# A nanobody against the strands and loops of Gar1

Our target was Gar1, a protein of the H/ACA RNA-protein complex, from Nitrososphaerota: MTCMSSARRRLKRLGKVRGIVERSLILEGEMIPELGEKVYDSKMSEVGRVLSVFGPTNRFFIEVSLSRDARYEEGTPLYILEEKRGRRDTRRSSR

Our starting binder was this nanobody: AVQLQASGGGFVQPGGSLRLSCAASGFTVDSAYMGWFRQAPGKEREFVSYIFRRSSFTYYEDSVKGRFTISRDNSKNTVYLQMNSLRAEDTATYYCAADIPRSSGSFYNFEDYWGQGTQVTVSS

This is the structural model for those sequences.
């Protein structure tokens, strides 16, 4: 029986902090995330979730709804976890 | 139907001031992310300023910080761009734009709604 490879997770740059509005961090976006994605700091601590993406495609912003009382300086990078399928060296030739 | 009407452009000498207006209909400006963009001939459209929904929080492109001020008047459903200390490089067609969140609190509406542009010409 051949086991499937497990997904590997790594941090991918989501954007940099520009400010805070109420209970939301506003990021200058570096990639377009899925709505509701969990957002992490560089220490792998969960910060919150993507609430909205707005602005022009070449200068968009991301609103992150904070899940805890956290503060980040302007310019601080924040991340999402990206699942990557790990490559296994499985020699299988079938059709 | 959502409409945005930008106005208030004109001809002005360097160092002068203009106030642009963006009158909105079909939505309330307080419920949207409102912005100003500009485009000079032969150049790409560039971000100038945003004012965030339900707050006084604002963002400015670095070259206009301290000279331009975006504001909102909810009673007139209008957003303004006060432009002071104008320079030749501020010459452009200025557009106002809106990103209107859906009721679910999320959207992917880049450049969702744009008004007609208003020309600003700064010349010595």
């Amino acid at each position: 029986m051949t086991c499937m490879s497990s997904a590997r997770r790594r941090l991918k740059r989501l954007g940099k902090v520009r400010g805070i509005v109420e209970r939301s961090l506003i990021l200058e976006g570096e990639m377009i995330p899925e709505l509701g994605e969990k957002v992490y700091d560089s220490k792998m601590s969960e910060v919150g979730r993507v609430l909205s993406v707005f602005g022009p495609t070449n200068r968009f912003f991301i609103e992150v709804s904070l899940s805890r009382d956290a503060r980040y300086e302007e310019g601080t990078p924040l991340y999402i976890l990206e699942e990557k399928r790990g490559r296994r060296d499985t020699r299988r030739s079938s059709r | 139907a959502v409409q945005l009407q930008a106005s208030g452009g004109g001809f002005v000498q360097p160092g002068g001031s203009l106030r642009l207006s963006c009158a909105a209909s079909g939505f309330t400006v307080d419920s949207a992310y409102m912005g100003w963009f500009r485009q000079a001939p032969g150049k790409e459209r560039e971000f100038v300023s945003y004012i965030f929904r339900r707050s006084s929080f604002t963002y400015y492109e670095d070259s206009v910080k301290g000279r331009f001020t975006i504001s909102r008047d909810n009673s007139k459903n209008t957003v303004y761009l006060q432009m002071n200390s104008l320079r030749a490089e501020d010459t452009a067609t200025y557009y106002c734009a809106a990103d209107i969140p859906r009721s679910s609190g999320s959207f992917y509406n880049f450049e969702d709604y744009w008004g007609q542009g208003t020309q600003v010409t700064v010349s010595s």

The site lay across several Gar1 strands, where Val21, Ile26, Phe54 and Phe61 offered a hydrophobic surface bordered by the charged Arg18 and Glu63. The target's loops added Leu35, Pro56 and Arg59. The nanobody met this surface with all three CDR loops and part of its framework. I'll number each chain sequentially, without an antibody numbering scheme.

Every structure and binding effect here was computed rather than measured, and could be mistaken. Each candidate was made from the best design so far, the parent sequence, and compared with it.

## CDR3 and the target's Leu35

We begin with Tyr108Lys. The binder's tyrosine rested against Gar1's Ile32, Leu35 and Val53 and hydrogen-bonded to the backbone of Pro33. Predicted binding after this mutation remained comparable. The pose shifted, and Lys108 lay against the target's Leu51, making a backbone-to-backbone hydrogen bond with it. The new contacts may have offset those lost. As with every tie, the parent sequence stayed in place.

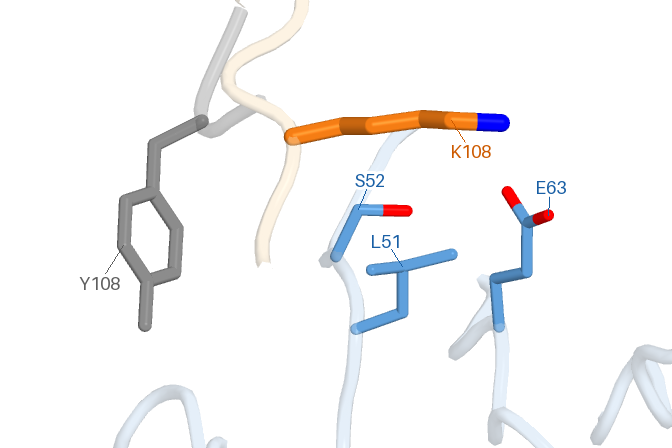
Tyr108Lys is shown near Gar1's Leu51, Ser52 and Glu63, with the old binder laid onto the new pose, the old side chain gray, the new one orange and target residues blue. The close-ups each come from a single predicted structure, whose polar contacts are dashed; a bond that most other predictions lack is treated as absent in the text.

The next change was Ser106Phe, at a serine that touched the target's Leu35. The computed outcome for binding was essentially no change. The ring only grazed Leu35, so its extra hydrophobic surface apparently went unused.

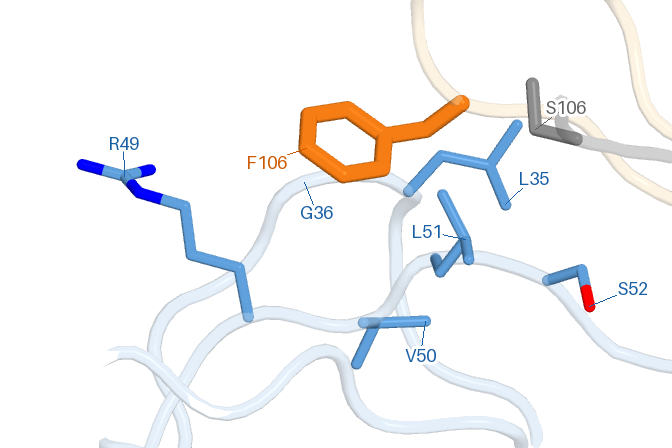
Ser106Phe is shown with Gar1's Leu35, Gly36 and Arg49 through Ser52.

## The strand surface and its borders

Let's talk about Tyr59Met, where the binder's tyrosine lay against Gar1's Arg18 and Phe61. It made little difference to predicted binding. Methionine kept both partners and also reached the target's Ile26, suggesting that a flexible nonpolar chain could stand in for the ring.

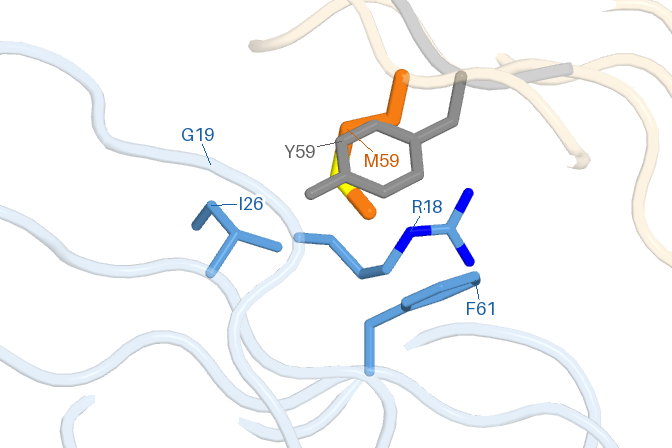
Tyr59Met appears beside Gar1's Arg18, Gly19, Ile26 and Phe61.

Tyr33Phe removed the hydroxyl from a CDR1 residue that touched the target's Phe54 and hydrogen-bonded to its Glu63. As a result, modelled affinity held. The Phe54 contact survived while the hydrogen bond disappeared. Perhaps that bond did little more than repay the cost of taking its partners out of water.

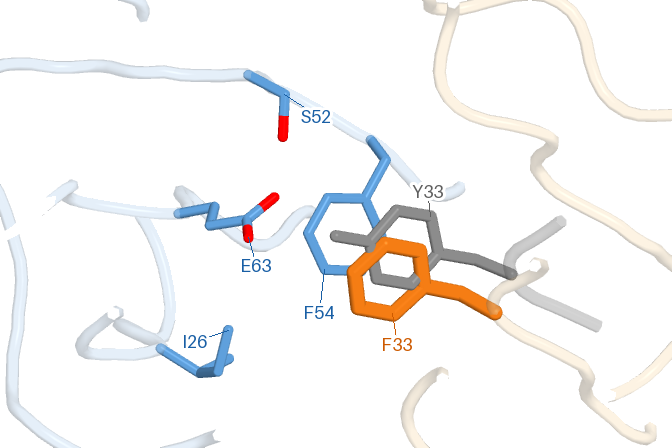
Tyr33Phe is drawn with Gar1's Ile26, Ser52, Phe54 and Glu63.

Glu111Asp shortened a CDR3 side chain that only brushed Gar1's Gly55 and Thr57. Binding was predicted to stay comparable. Aspartate made no lasting contact with the target, as one might expect at a peripheral position.

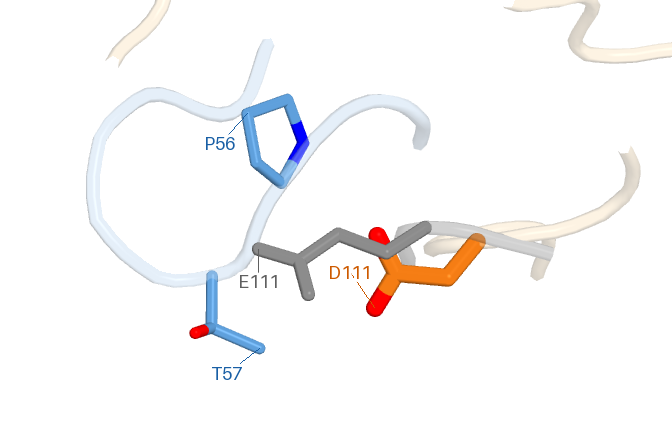
Glu111Asp is shown near Gar1's Pro56 and Thr57.

Then came Tyr33Phe+Phe52Tyr+Phe57Ser. In the parent sequence, Tyr33 met the target's Phe54 and Glu63, Phe52 met its Ile26 and Phe54, and Phe57 covered its Gly19 and Val21. The outcome was a decline in predicted binding. The model gave no reliable pose, so contacts could not explain it. Since Tyr33Phe alone had been tolerated, suspicion fell on the two more polar CDR2 residues or on the combination.

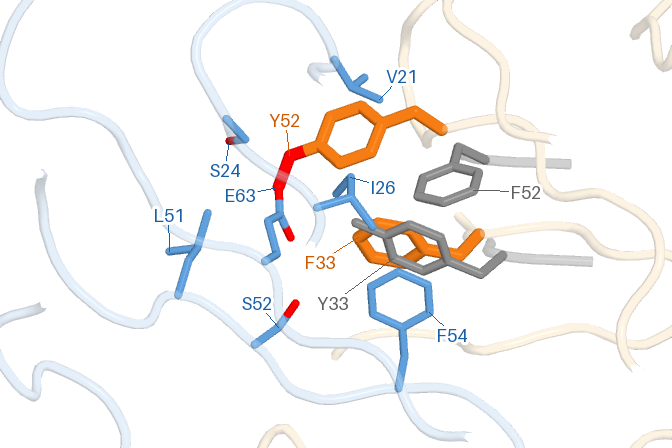
Phe52Tyr and Tyr33Phe appear with target residues including Val21, Ile26, Phe54 and Glu63.

Consider Phe57Val, which took the binder's ring off Gar1's Gly19 and Val21. It left expected binding about where it was. Valine merely skimmed the target's Ile20, which suggested that the ring's packing had contributed little.

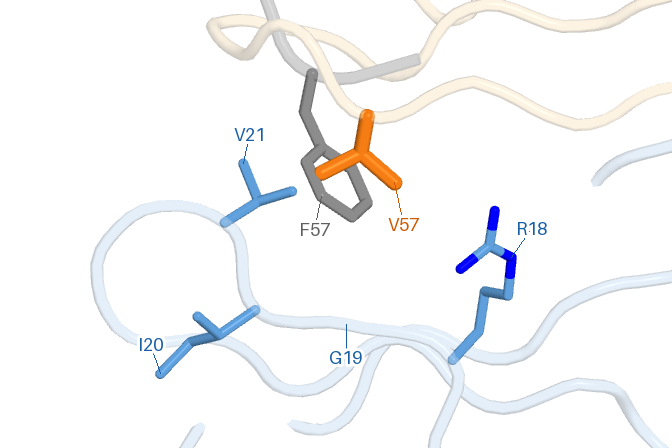
Phe57Val is shown along Gar1's Arg18, Gly19, Ile20 and Val21.

Phe57Val+Tyr59Arg+Tyr108Lys replaced three aromatics, which had contacted the target at Gly19 and Val21, at Arg18 and Phe61, and around Leu35 and Val53, respectively. With these mutations, predicted affinity decreased, and no dependable pose emerged. The mutations at 57 and 108 had each been tolerated alone. The new arginine might have been repelled by Gar1's Arg18, but it was never tested separately, and losing three rings together could also have mattered.

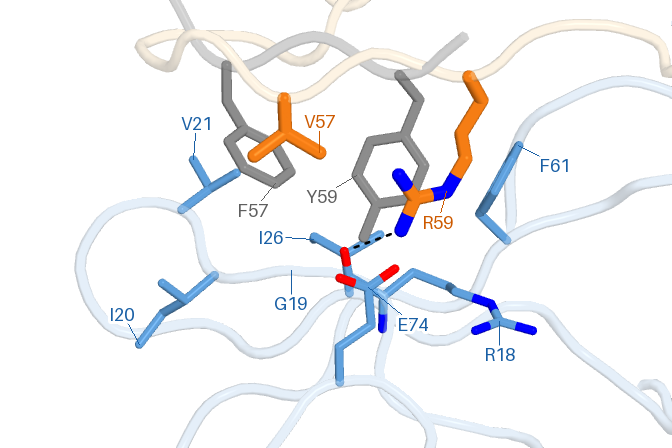
Tyr59Arg and Phe57Val appear with target residues including Arg18, Gly19, Val21 and Phe61.

Phe52Val shrank the binder residue that lay on Gar1's Ile26 and Phe54. Modelled binding afterward remained similar. Valine lost Phe54 but kept Ile26, and that smaller hydrophobic contact seemed sufficient in this pose.

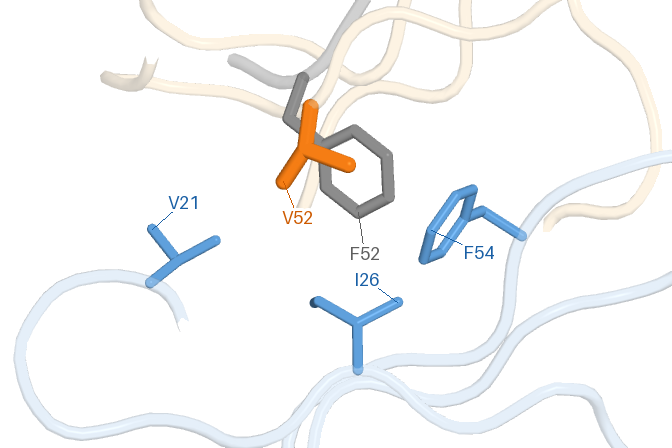
Phe52Val is drawn beside Gar1's Val21, Ile26 and Phe54.

Another candidate carried Tyr33Asn, replacing the tyrosine that reached the target's Phe54 and Glu63. The prediction was no real change in binding. Asparagine still touched Phe54 but made no bond to Glu63, so neither that bond nor the ring appeared essential.

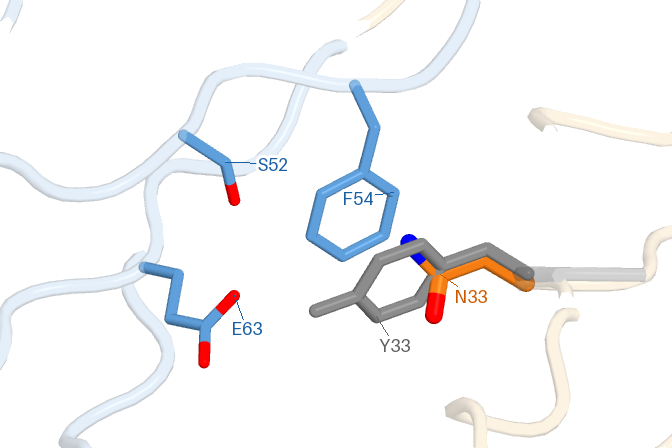
Tyr33Asn is shown with Gar1's Ser52, Phe54 and Glu63.

## The C-terminal stretch of CDR3

Let's turn to Glu111Asn, which removed a charge in light contact with Gar1's Gly55 and Thr57. It did not appreciably alter computed binding. Like aspartate, asparagine found no steady partner, suggesting that the charge here mattered little.

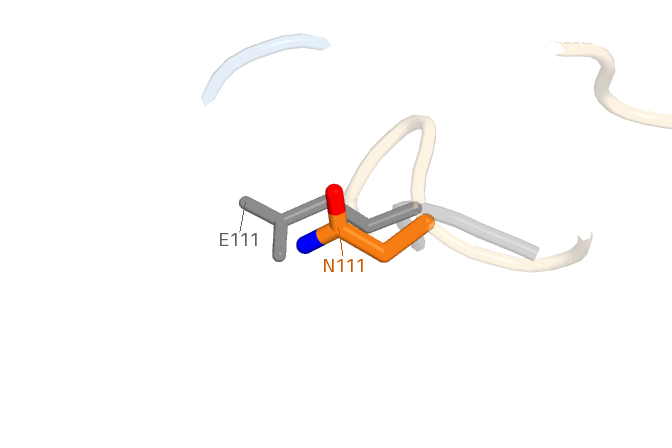
Glu111Asn is shown with the old binder laid onto the new pose and no target residue close enough to draw.

Tyr108Ile replaced the ring that touched the target's Ile32, Leu35 and Val53, along with the hydroxyl bonded to its Pro33 backbone. Predicted affinity held as a result. Isoleucine retained Leu35 and Val53. Elsewhere, the binder's Tyr59 gained a hydrogen bond to Gar1's Arg18, while the binder's Arg53 lost its salt bridge to Gar1's Glu63. Gains and losses may have balanced.

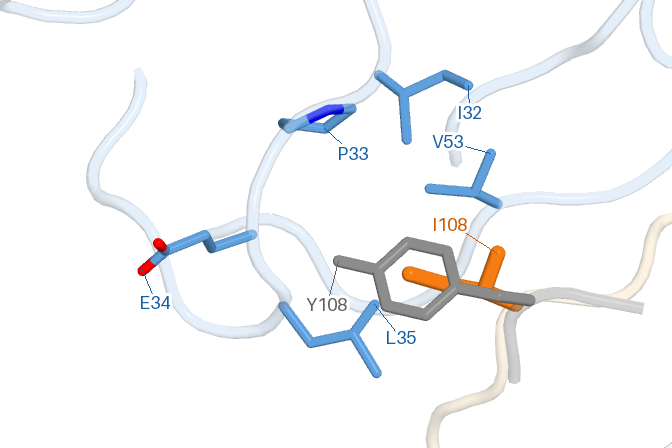
Tyr108Ile appears among Gar1's Ile32, Pro33, Glu34, Leu35 and Val53.

Next was Tyr108Leu+Phe110Tyr+Asp112Leu. The binder's Tyr108 had those same contacts around Gar1's Leu35, and Phe110 sat against the target's Ile32, Val53, Thr57 and Phe60. The binder's Asp112 had no consistent partner. Predicted binding after these mutations improved, and this candidate became the parent sequence.

The pose shifted. Leu108 settled against Gar1's Leu51, with a hydrogen bond between their backbones. Tyr110 lay on the target's Ser52 and Phe54 and hydrogen-bonded to its Glu63, while Leu112 reached the target's Pro56. Tyrosine plausibly suited a spot where an aromatic ring adjoined an acid, and leucine suited proline's nonpolar ring. None of the three was tested alone, however, so the credit belongs to the set.

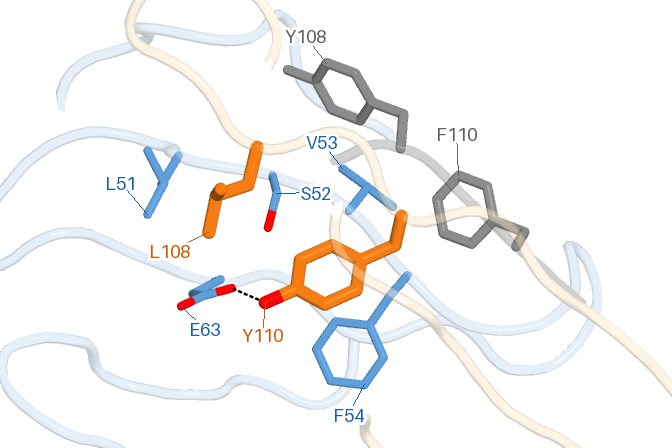
Phe110Tyr and Tyr108Leu are shown with Gar1's Leu51 through Phe54 and Glu63, the old binder laid onto the new pose.

## CDR1 and CDR2 over the strands

The new parent sequence then received Tyr50Thr+Phe52Leu+Asp99His. Its Tyr50 rested on Gar1's Phe54 and Phe61, and Phe52 now covered the target's Gly19, Val21 and Ile26. In CDR3, Asp99 touched Gar1's Phe54 and hydrogen-bonded to the Gly55 backbone. The outcome was a steep decline in predicted binding, with no trustworthy pose to inspect. Disturbing several central contacts at once was a likely cause, though their shares could not be separated.

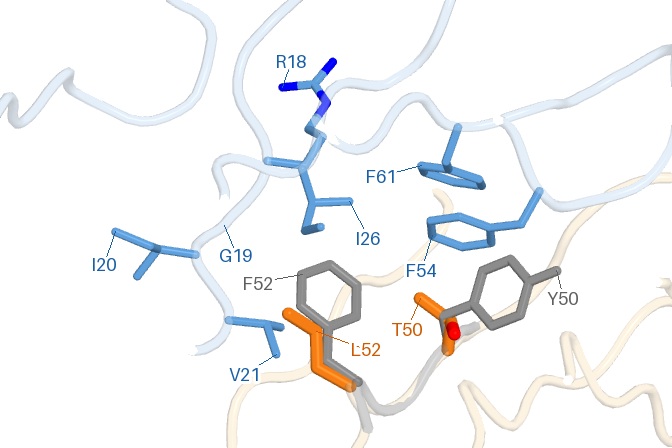
Phe52Leu and Tyr50Thr are laid onto the earlier design's pose, near target residues including Val21, Ile26, Phe54 and Phe61.

Now take Tyr33His, at a tyrosine that in this pose touched Gar1's Ile26 and Phe54. It left modelled binding much the same. Histidine kept only Phe54, as phenylalanine and asparagine had, reinforcing the impression of a tolerant position.

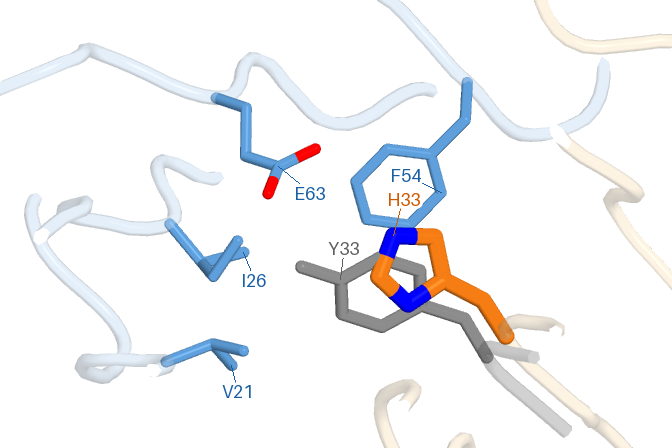
Tyr33His is drawn with Gar1's Val21, Ile26, Phe54 and Glu63.

Tyr50Met exchanged the binder's ring against the target's Phe54 and Phe61 for a flexible chain. As a result, predicted affinity fell. The pose was too uncertain to read contacts from. My inference is that hydrophobicity alone was insufficient here, and that the two target rings were better matched by a rigid aromatic partner.

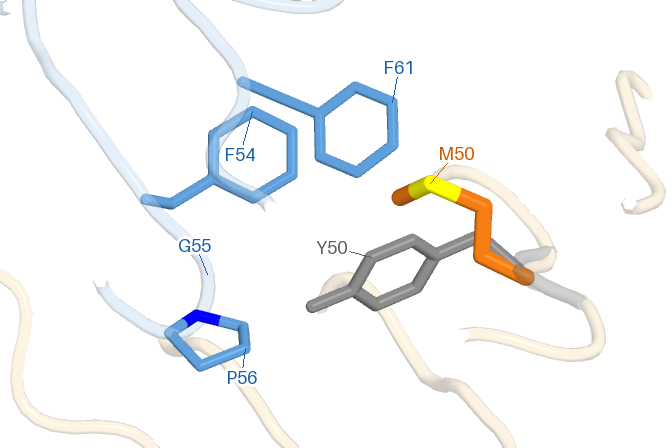
Tyr50Met is laid onto the earlier design's pose beside Gar1's Phe54, Gly55, Pro56 and Phe61.

Phe52Trp enlarged the ring over Gar1's Gly19, Val21 and Ile26. Computed binding improved, and the mutation was carried into the parent sequence. Tryptophan kept the target's Val21 and Ile26 and traded Gly19 for Phe61. Valine had earlier matched phenylalanine here, so size alone seemed an incomplete explanation. The indole probably helped by reaching a further hydrophobic partner.

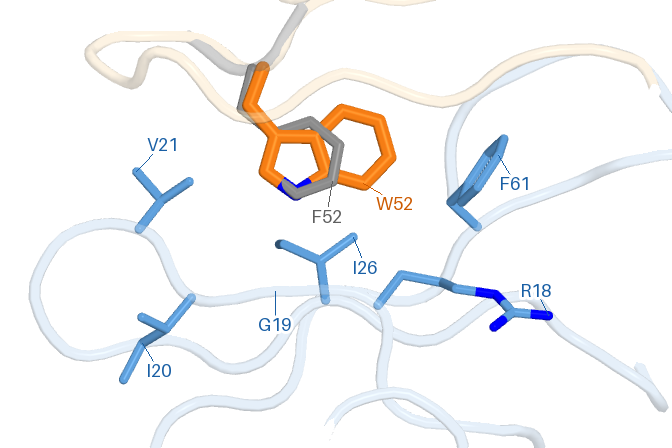
Phe52Trp appears with Gar1's Arg18 through Val21, Ile26 and Phe61.

The following change, Trp52Ala, put a methyl group where the indole had spanned the target's Val21, Ile26 and Phe61. The predicted outcome was weaker binding, so tryptophan stayed. Alanine made only glancing contact with Val21. The binder's Ser55 picked up a contact with that valine, but apparently could not make up for the lost packing.

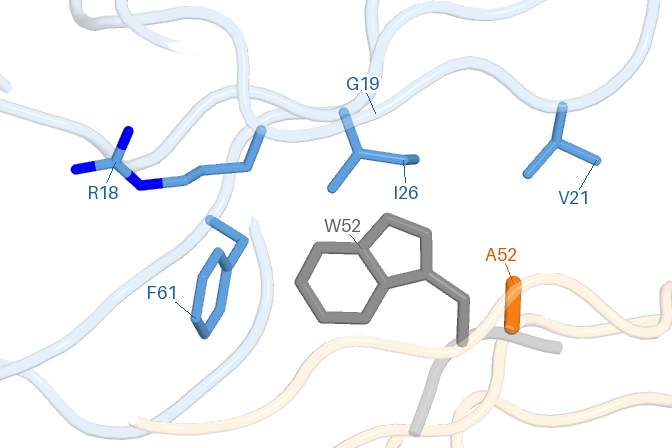
Trp52Ala is shown with Gar1's Arg18, Gly19, Val21, Ile26 and Phe61.

Let's look at Phe57Gln, at a ring that by now touched only Gar1's Gly19. It helped predicted binding greatly, and it was kept. Glutamine hydrogen-bonded to the backbone of the target's Ile20. The binder's Trp52 also gained contact with Gar1's Arg18, and the binder's Tyr33 regained Gar1's Ile26. A strand's exposed backbone can offer polar groups that neither phenylalanine nor valine can satisfy, and glutamine likely had both the reach and the chemistry to do so.

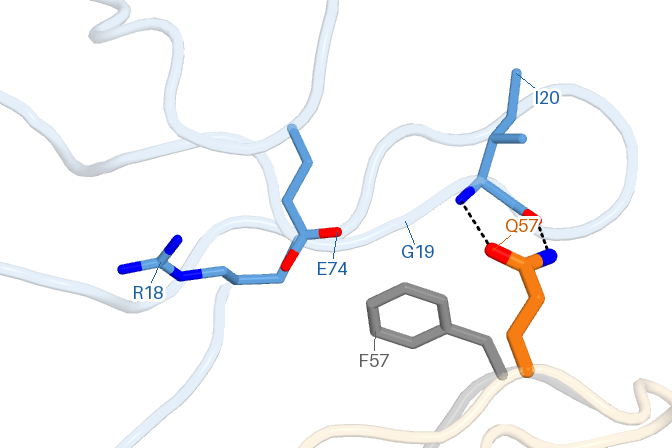
Phe57Gln is drawn beside Gar1's Arg18, Gly19, Ile20 and Glu74.

## The whole interface

The best design overall carried Phe52Trp+Phe57Gln+Tyr108Leu+Phe110Tyr+Asp112Leu. It was predicted to bind far better than the starting nanobody, and its interface was modelled with confidence.

Here is its sequence: AVQLQASGGGFVQPGGSLRLSCAASGFTVDSAYMGWFRQAPGKEREFVSYIWRRSSQTYYEDSVKGRFTISRDNSKNTVYLQMNSLRAEDTATYYCAADIPRSSGSFLNYELYWGQGTQVTVSS

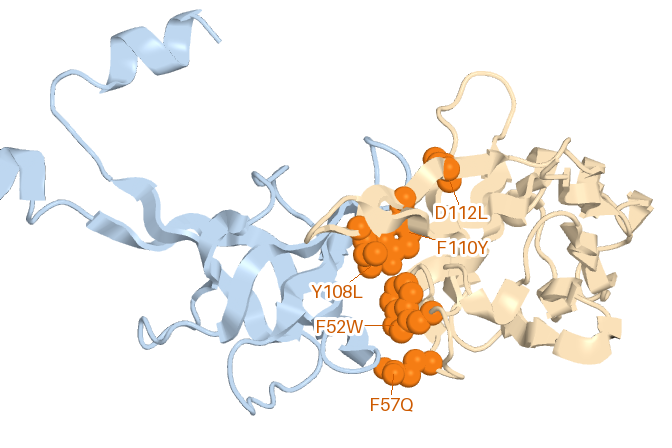
The whole final complex shows Gar1 in pale blue and the binder in pale orange, with side chains that differ from the start as orange spheres.

So what did this target want from a binder? At the center, the predictions favored aromatic side chains: Tyr50 against Gar1's Phe54 and Phe61, and Trp52 spanning those rings and the target's Val21 and Ile26. Beside them, they favored polar groups that could reach the target's backbone, most clearly Gln57 at Gar1's Ile20. The binder's Asp99 made a similar bond to Gar1's Gly55, though it was never varied alone.

In CDR3, the predictions favored Leu108, Tyr110 and Leu112 as a group. In the final model, Tyr110 met the target's Phe54 and Glu63, and Leu112 joined the binder's Phe37 and Trp114 around Gar1's Pro56. Binder positions 33, 106 and 111 accepted the single substitutions tried without gaining from them.

The predictions argued against methionine at binder position 50, alanine at 52, and the combinations that changed two CDR2 aromatics along with a third contact residue. They favored broad rings over Gar1's hydrophobic strand surface, with hydrogen-bonding side chains where its backbone lay within reach.